User: What surface of the Volvox carteri sexual inducer glycoprotein is in question for this nanobody?

The target sequence is: SLLAVCLVFMAVGLCTGQIVDVKFPSCRCERELTPFAIKSAATQLTSRNPGVVNLYCFEIGIVNSGSGACYTEPASQNLSKVSVYAQAAQRDRLSAFGVLLAGAPVSNMTYLTPRWDSLNMTTISNLNFSKTQANGTRICLELFKPTTINEFCEREGASGSFCWVALFNDNNCVPPNSTVVISKRLCCPRFQSFLSP

The starting nanobody is: EVQLVESGGGLVQPGGSLTLSCAASGSTSTFNYMAWYRQAPGKKRELVAGILKNGSTFYMDSVKGRFTISRDNAKNSVYLQMNSLRAEDTAVYYCAAYYAGPFSKFYWGQGTLVTVSS

This is the structural model for those sequences.
Amino acid sequence: SLLAVCLVFMAVGLCTGQIVDVKFPSCRCERELTPFAIKSAATQLTSRNPGVVNLYCFEIGIVNSGSGACYTEPASQNLSKVSVYAQAAQRDRLSAFGVLLAGAPVSNMTYLTPRWDSLNMTTISNLNFSKTQANGTRICLELFKPTTINEFCEREGASGSFCWVALFNDNNCVPPNSTVVISKRLCCPRFQSFLSP
Amino acid sequence: EVQLVESGGGLVQPGGSLTLSCAASGSTSTFNYMAWYRQAPGKKRELVAGILKNGSTFYMDSVKGRFTISRDNAKNSVYLQMNSLRAEDTAVYYCAAYYAGPFSKFYWGQGTLVTVSS
């Protein structure tokens, strides 16, 4: 049952809601685990312009033990790219991405121009983070008020205040139906990250 | 140097209407976001309405249906049509403009007083 599946994932910190099969990420890649994960708790931080923008962050964690082709893949020992599943109609609400390294004060956040792999996938690429660099790092969405992740993120009808976030071992998005031969294993595990009330 | 200049404030009776205007000088590119804020005596400044470059609008609940925000991207101007004015709308109204992205910048106007009184 859905409850039984949720209880199994709670032991590893990945289950805070029902498992939903969604069309994300829309790249040719395997959704098996790599050493990188997104924690189930998203947070709101004070933005650099609190009267104008909201700031919501997703924290990267490390899966310290695992097996399988994506976990052991050499390209998966560094994090290349992060994507967030967004509603196409809300694209203009995204003012910037933020990257905040673990332990850094909010004032040290790096802000980046938003990029889009598709109408529904906003992306930060070329991270080249090792496990040490990624662990505890937060990837943030800066959204024009009054927009929150409820309005911004795509959930294909599911209830709750969460976003789907995908982590990639490659910077490119090969189209899902492409027959191009790629010599590395392309891996893109996805996670739900929830904003607590 | 970017400067925002508001106009259109004044004294009006309850139920009346006013149009506020805000023009930017010194800017060379279109702002990502323009907005009207207000501050009543003894209260914090609050967002009244905002408008993105693509025309998408946002309103605080108490003004929905009564106020309309619009913008002219070529002039970098923003307007607030205020209808069905109430005493609680009395405040200094401030124009605001924002460049988004890595090097964001937020600008304020000097404010224009709106008084709604019998």

Expert: It is a patch of strands and loops with a little helix, mixing hydrophobic and charged side chains. All structures and effects on binding here are computed, not measured. Numbering runs sequentially along each chain, following no antibody scheme. Each variant edits the working design, meaning the best nanobody so far.

User: How does Phe58→Leu affect the bound state?

Expert: It is predicted to be unaltered, and equally poor. This CDR2 edit trades an aromatic ring for a smaller hydrophobic group, but neither the start nor the variant is placed reliably on the target. The start remains the working design.

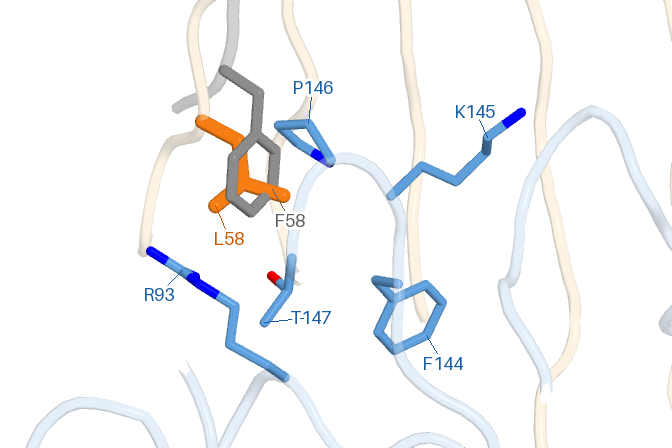
Phe58→Leu is shown with the old side chain gray, the new one orange and target residues, including Arg93 and Pro146, blue. Each close-up shows one of several predicted models, with close polar atoms joined by dashes; the text counts only contacts that most of the models share.

User: Would Asn54→Ser, Tyr98→Lys and Ala100→Lys make it bind any differently?

Expert: No, essentially no differently in the prediction. CDR2 gets a shorter polar side chain and CDR3 two positive charges, yet the pose stays uncertain, so the edits are dropped.

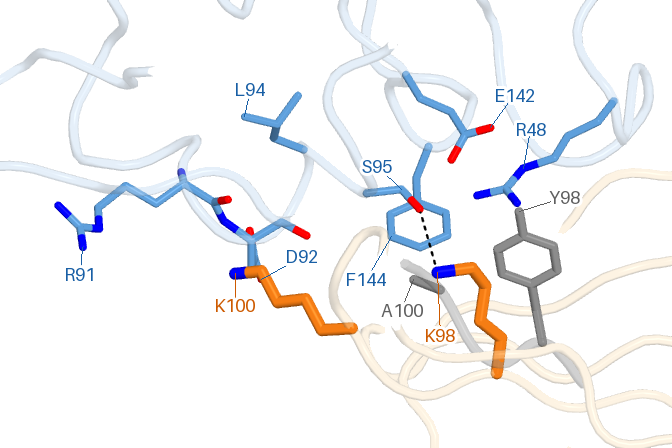
Tyr98→Lys and Ala100→Lys appear with target Asp92, Glu142 and Phe144.

User: Evaluate the effect of Ser56→Tyr, Tyr98→Gln and Gly101→Val on affinity.

Expert: Predicted affinity shows no discernible change. CDR2 gains a ring, while CDR3 loses one along with a flexible glycine. No dependable interface emerges, and the start stays.

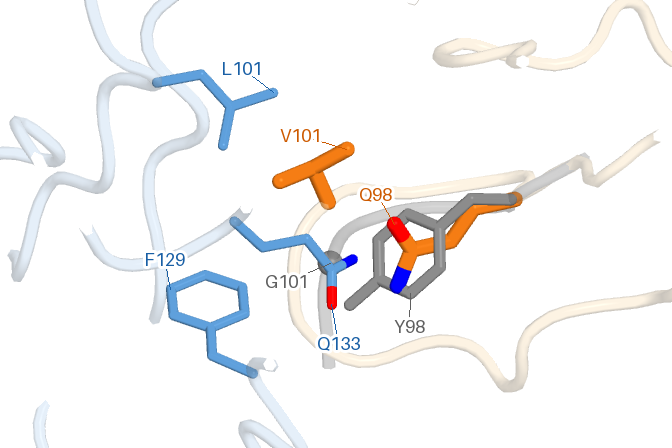
Tyr98→Gln and Gly101→Val appear with target Leu101, Phe129 and Gln133, the old binder overlaid on the new pose.

User: Predict what Phe58→Tyr, Gly101→Tyr and Phe106→His do to target engagement.

Expert: Probably nothing: modelled engagement remains poor. A hydroxyl in CDR2, plus added bulk and a more polar ring in CDR3, leaves the placement unresolved. None is kept.

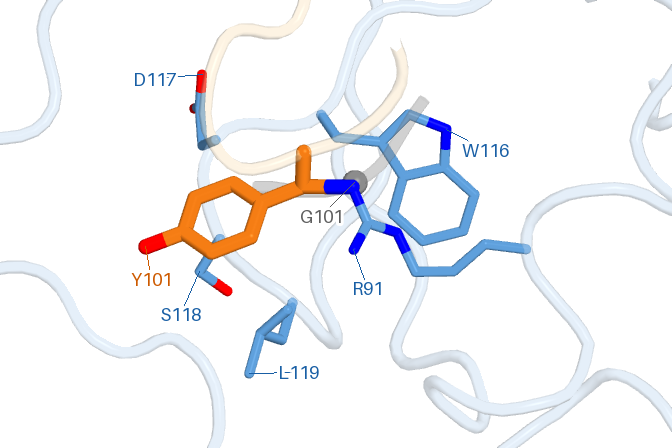
Gly101→Tyr appears with target Arg91 and Trp116, the old binder overlaid on the new pose.

User: Is Pro102→Trp likely to hurt the interaction?

Expert: No, it is expected to stay just as poor. Tryptophan removes proline's backbone constraint in CDR3 and offers a broad packing surface, but no trustworthy pose results. Proline stays.

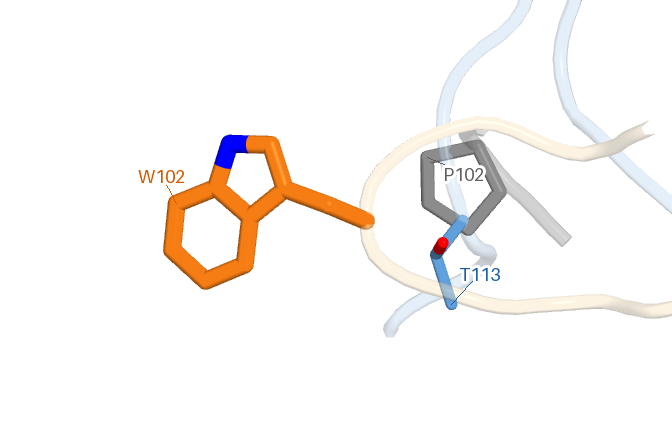
Pro102→Trp appears with target Thr113, the old binder overlaid on the new pose.

User: Are Ser56→Asp and Pro102→His bad news for binding?

Expert: No, the prediction is neutral. With an acid in CDR2 and an imidazole in CDR3, the docking is still too doubtful to interpret, and both are set aside.

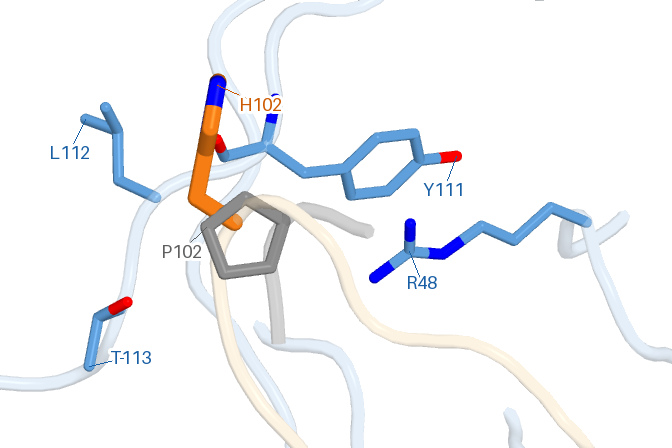
Pro102→His appears with target Arg48, Tyr111, Leu112 and Thr113.

User: How would you characterise the bound state with Tyr98→Asn, Ala100→Thr and Pro102→Gln?

Expert: Its computed stability is unchanged. All three bring small or medium polar groups to CDR3, but no partners can be assigned to them. The start is retained.

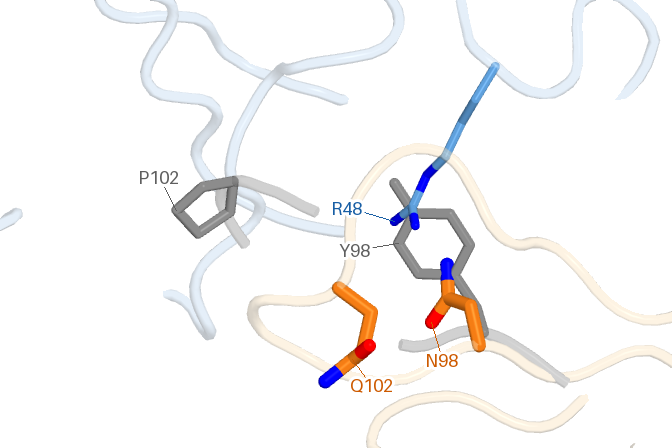
Tyr98→Asn and Pro102→Gln appear with target Arg48, the old binder overlaid on the new pose.

User: Would binding differ with Asn54→Lys, Phe58→Ile and Ala100→Trp?

Expert: No, predicted binding is equally poor. A positive charge and a branched side chain in CDR2, with a large ring in CDR3, fail to settle the pose. None carries forward.

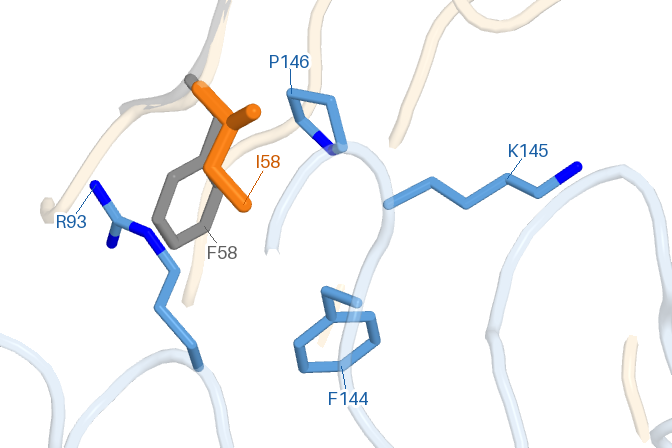
Phe58→Ile appears with target Arg93 and Pro146, the old binder overlaid on the new pose.

User: What do Tyr98→His and Ser104→Glu do to affinity?

Expert: They have no discernible effect on computed affinity. CDR3 takes a smaller ring and a negative charge without finding a convincing seat, so the start stands.

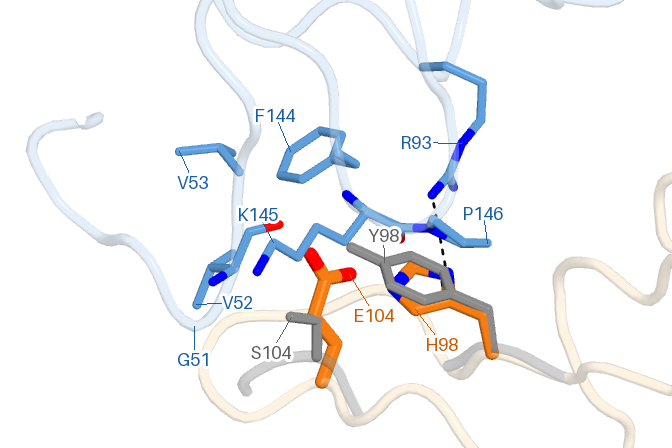
Tyr98→His and Ser104→Glu appear with target Val52, Arg93 and Phe144, the old binder overlaid on the new pose.

User: What follows for engagement from Ala100→Phe?

Expert: No change is expected. Replacing a CDR3 methyl with a benzyl group adds hydrophobic surface, but where it would rest is unclear. Alanine stays.

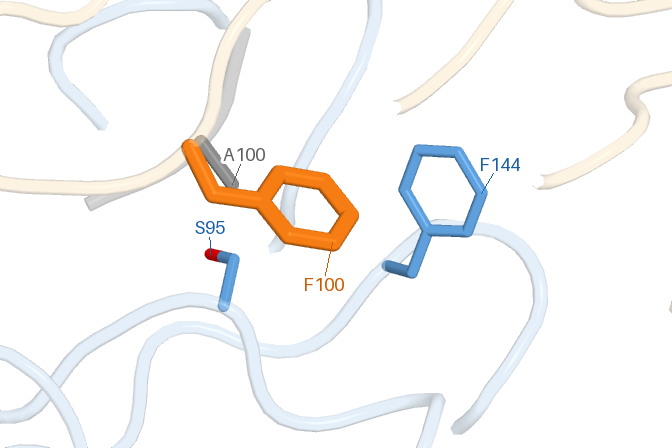
Ala100→Phe appears with target Ser95 and Phe144.

User: Would Tyr98→Ile and Ala100→Arg harm the interaction?

Expert: No, the modelled interaction stays about as poor. CDR3 loses a ring and gains a long cation, with no reliable contacts to interpret. Neither is kept.

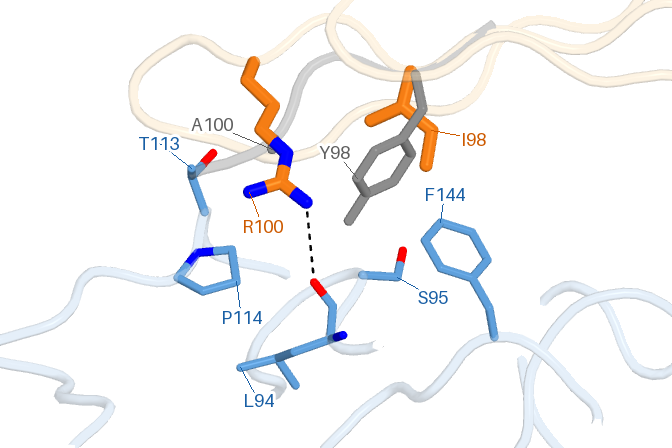
Tyr98→Ile and Ala100→Arg appear with target Ser95, Thr113 and Phe144, the old binder overlaid on the new pose.

User: Does binding suffer with Ser56→Thr, Phe103→Asn and Phe106→Val?

Expert: No, predicted binding rises sharply, and this becomes the working design. The pose is now definite enough to read. In CDR3, Val106 rests against target loop residues Asn49 and Val52, while Asn103 makes no lasting contact. In CDR2, Thr56 only grazes target Arg93. Removing two bulky rings may let CDR3 fit, but no single edit can take the credit.

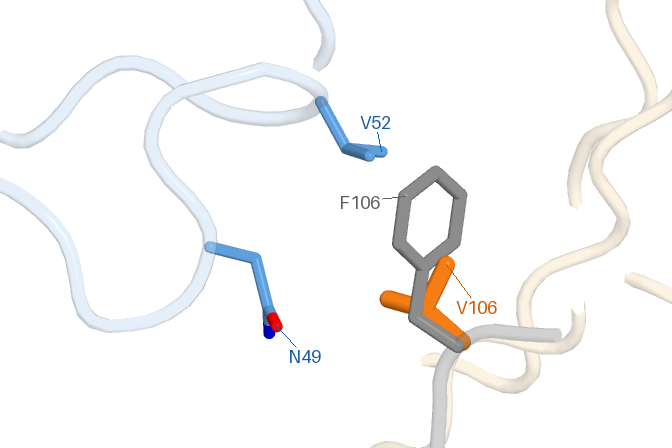
Phe106→Val appears with target Asn49 and Val52.

User: What is the impact of Thr30→Ile and Tyr33→Leu on the bound state?

Expert: It is predicted to be greatly destabilised, so both CDR1 edits are dropped. Position 30 has no steady contact either way. Binder Tyr33 lies against target Val52 and Phe144, whereas leucine reaches only Phe144. Binder Phe58 also leaves target Pro146, and binder Tyr98 loses its hydrogen bond to target Asn49, although binder Thr56 gains one to target Asp92. Lost packing may contribute, but this variant cannot separate the two edits.

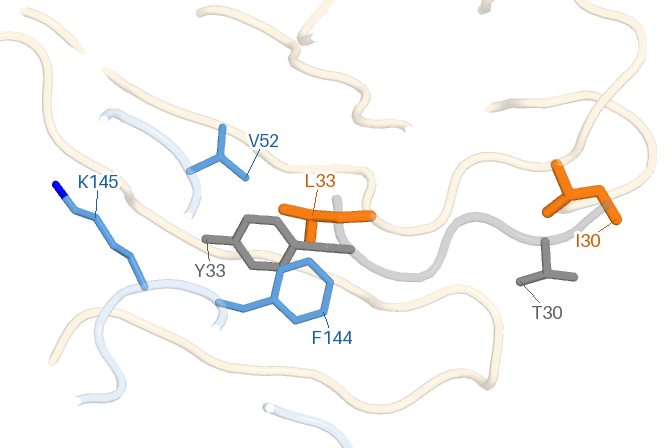
Tyr33→Leu and Thr30→Ile appear with target Val52, Phe144 and Lys145.

User: Would it bind differently with Asn54→Tyr and Phe58→Asn?

Expert: Yes, more weakly by prediction, and neither is kept. Binder Asn54 hydrogen-bonds to Asp92 in the target's helix, while tyrosine there finds no steady partner. Binder Phe58 spans target Arg93 and Pro146, but asparagine retains only Pro146. Either loss could loosen CDR2's hold.

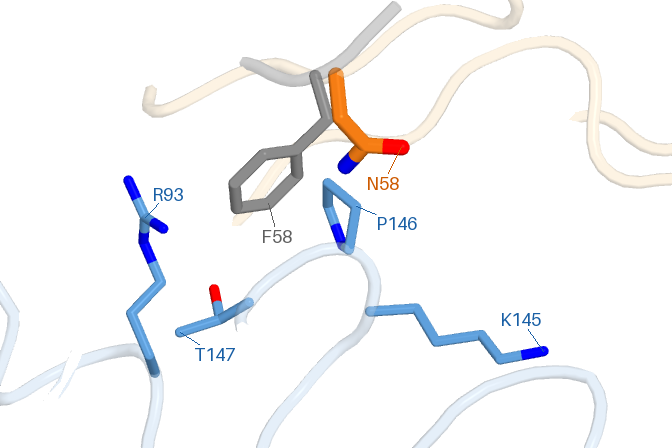
Phe58→Asn appears with target Arg93, Lys145 and Pro146.

User: Evaluate affinity with Asn54→Asp and Tyr98→Trp.

Expert: Predicted affinity falls steeply, so the working design stands. Binder Asp54 puts a negative charge beside target Asp92, replacing a hydrogen bond with likely repulsion. Binder Trp98 keeps tyrosine's packing against target Asn49, Val52, Val53 and Phe144, but hydrogen-bonds to target Ser95 instead of Asn49. Binder Ser104 also loses its bonds to target Arg48 and Asn49. The charge, the larger ring or both could be responsible.

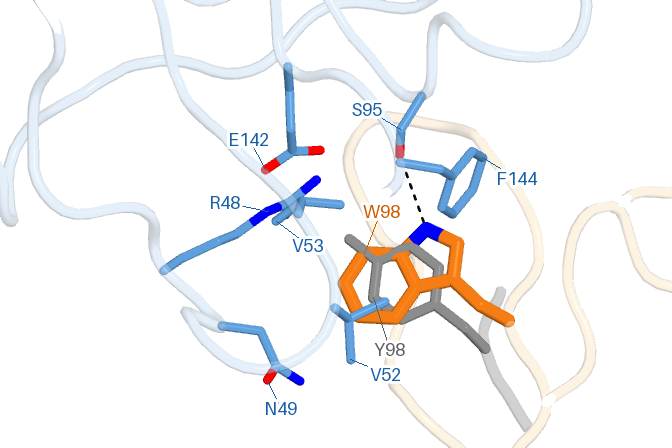
Tyr98→Trp appears with target Asn49, Val52, Ser95 and Phe144.

User: Predict engagement with Thr30→Ile and Asn54→Ser.

Expert: Stronger engagement is expected, and both edits join the working design. Binder Ile30, like threonine, has no steady target contact. Binder Ser54 preserves the hydrogen bond to target Asp92, and binder Thr56 adds another. The shorter serine may let both hydroxyls reach the carboxylate. The gain comes despite lost hydrogen bonds from binder Tyr98 and Gly101.

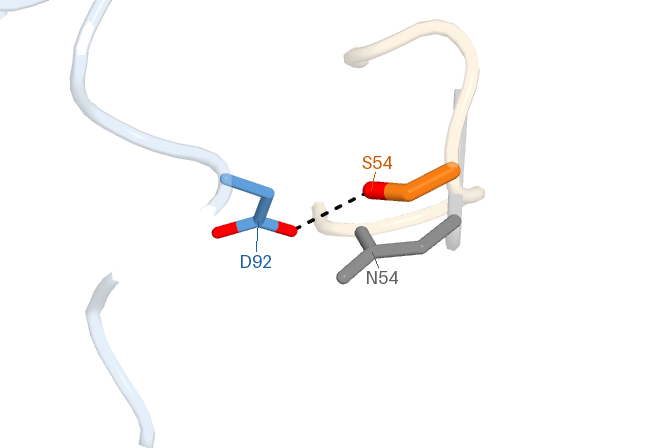
Asn54→Ser appears with target Asp92.

User: Is Tyr33→Leu alone likely to hurt?

Expert: No, the predicted interaction stays about the same, and tyrosine is retained. Leucine still touches target Phe144 but gives up target Val52 and a hydrogen bond to the target's Lys145 backbone. New CDR2 packing, including binder Leu52 against target Arg93, may compensate.

This variant differs from the much poorer Thr30→Ile, Tyr33→Leu variant only in having serine rather than asparagine at 54. That points to a benefit from Ser54, at least in this background.

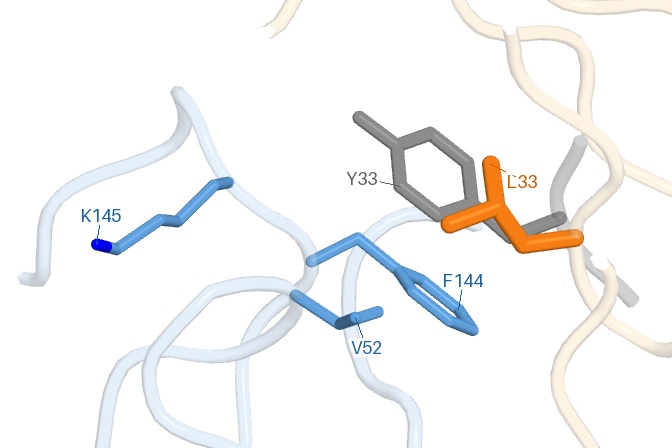
Tyr33→Leu appears with target Val52, Phe144 and Lys145.

User: Is Tyr98→Gln bad news for binding?

Expert: Yes, modelled binding suffers, so tyrosine stays. Its ring lies against target Asn49, Val52, Val53 and Phe144, and it hydrogen-bonds to target Glu142. Glutamine keeps only the Phe144 contact, and binder Tyr33 and Thr56 each lose a hydrogen bond. A slim, polar side chain apparently cannot cover this largely hydrophobic patch as the ring does.

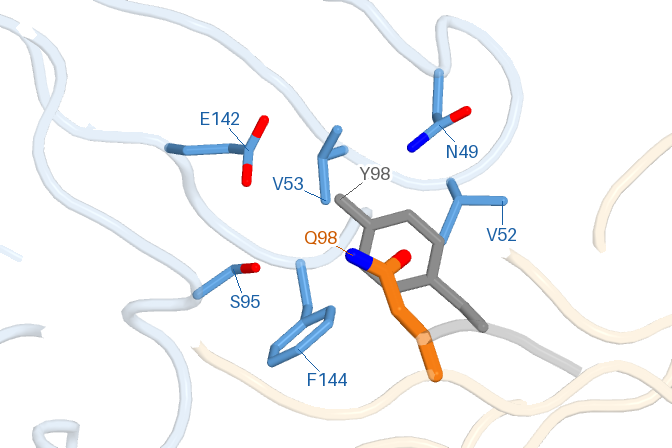
Tyr98→Gln appears with target Asn49, Val52, Val53, Glu142 and Phe144.

User: How does Asn32→Asp affect the bound state?

Expert: It is predicted to be greatly stabilised, and the edit is kept. In CDR1, Asn32 rests against target Phe144, whereas aspartate merely brushes it. The gains lie in CDR3: Tyr98 hydrogen-bonds to target Asn49 instead of Glu142, Ala100 meets target Phe144, and the Gly101 backbone bonds to target Arg48. Binder Val106 loses contact with target Asn49. Aspartate may help position CDR3, but its own contacts do not explain so large a gain.

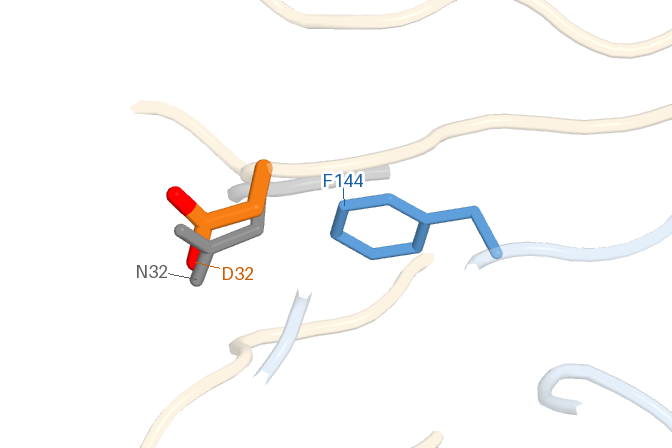
Asn32→Asp appears with target Phe144.

User: Which design is best overall?

Expert: The one carrying Thr30→Ile, Asn32→Asp, Asn54→Ser, Ser56→Thr, Phe103→Asn and Phe106→Val. It is predicted to bind far better than the start, with a confidently modelled interface.

Its sequence is: EVQLVESGGGLVQPGGSLTLSCAASGSTSIFDYMAWYRQAPGKKRELVAGILKSGTTFYMDSVKGRFTISRDNAKNSVYLQMNSLRAEDTAVYYCAAYYAGPNSKVYWGQGTLVTVSS

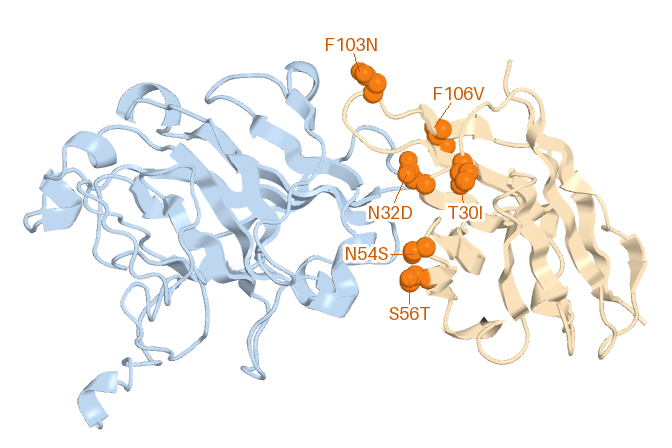
The whole final complex shows the target pale blue, the binder pale orange and side chains differing from the start as orange spheres.

User: What does this target want from a binder?

Expert: The predictions favor hydrophobic cover around target Phe144 and Val52. Binder Tyr98 and Tyr33 touch both, binder Leu52 and Ala100 meet Phe144, and the compact binder Val106 meets Val52. Tyrosine is preferred at 98, while 33 tolerates leucine when Ser54 is present. Binder Phe58 spans target Arg93 and Pro146, with framework Leu47 against target Lys145 and Pro146, and framework Tyr37 bonding to the target's Gly51 backbone.

Around that core, they favor small hydroxyl side chains at binder 54 and 56 for target Asp92. In CDR3, Ser104 and the backbones of Gly101 and Pro102 hydrogen-bond to target Arg48, while the proline lies along target Tyr111 to Thr113. Aspartate is strongly favored over asparagine at binder 32, seemingly for indirect reasons.

They disfavor glutamine at binder 98. Less certainly, because these were changed in combination, they argue against an acid or a bulky ring at 54, asparagine at 58, tryptophan at 98, and keeping phenylalanine at both 103 and 106.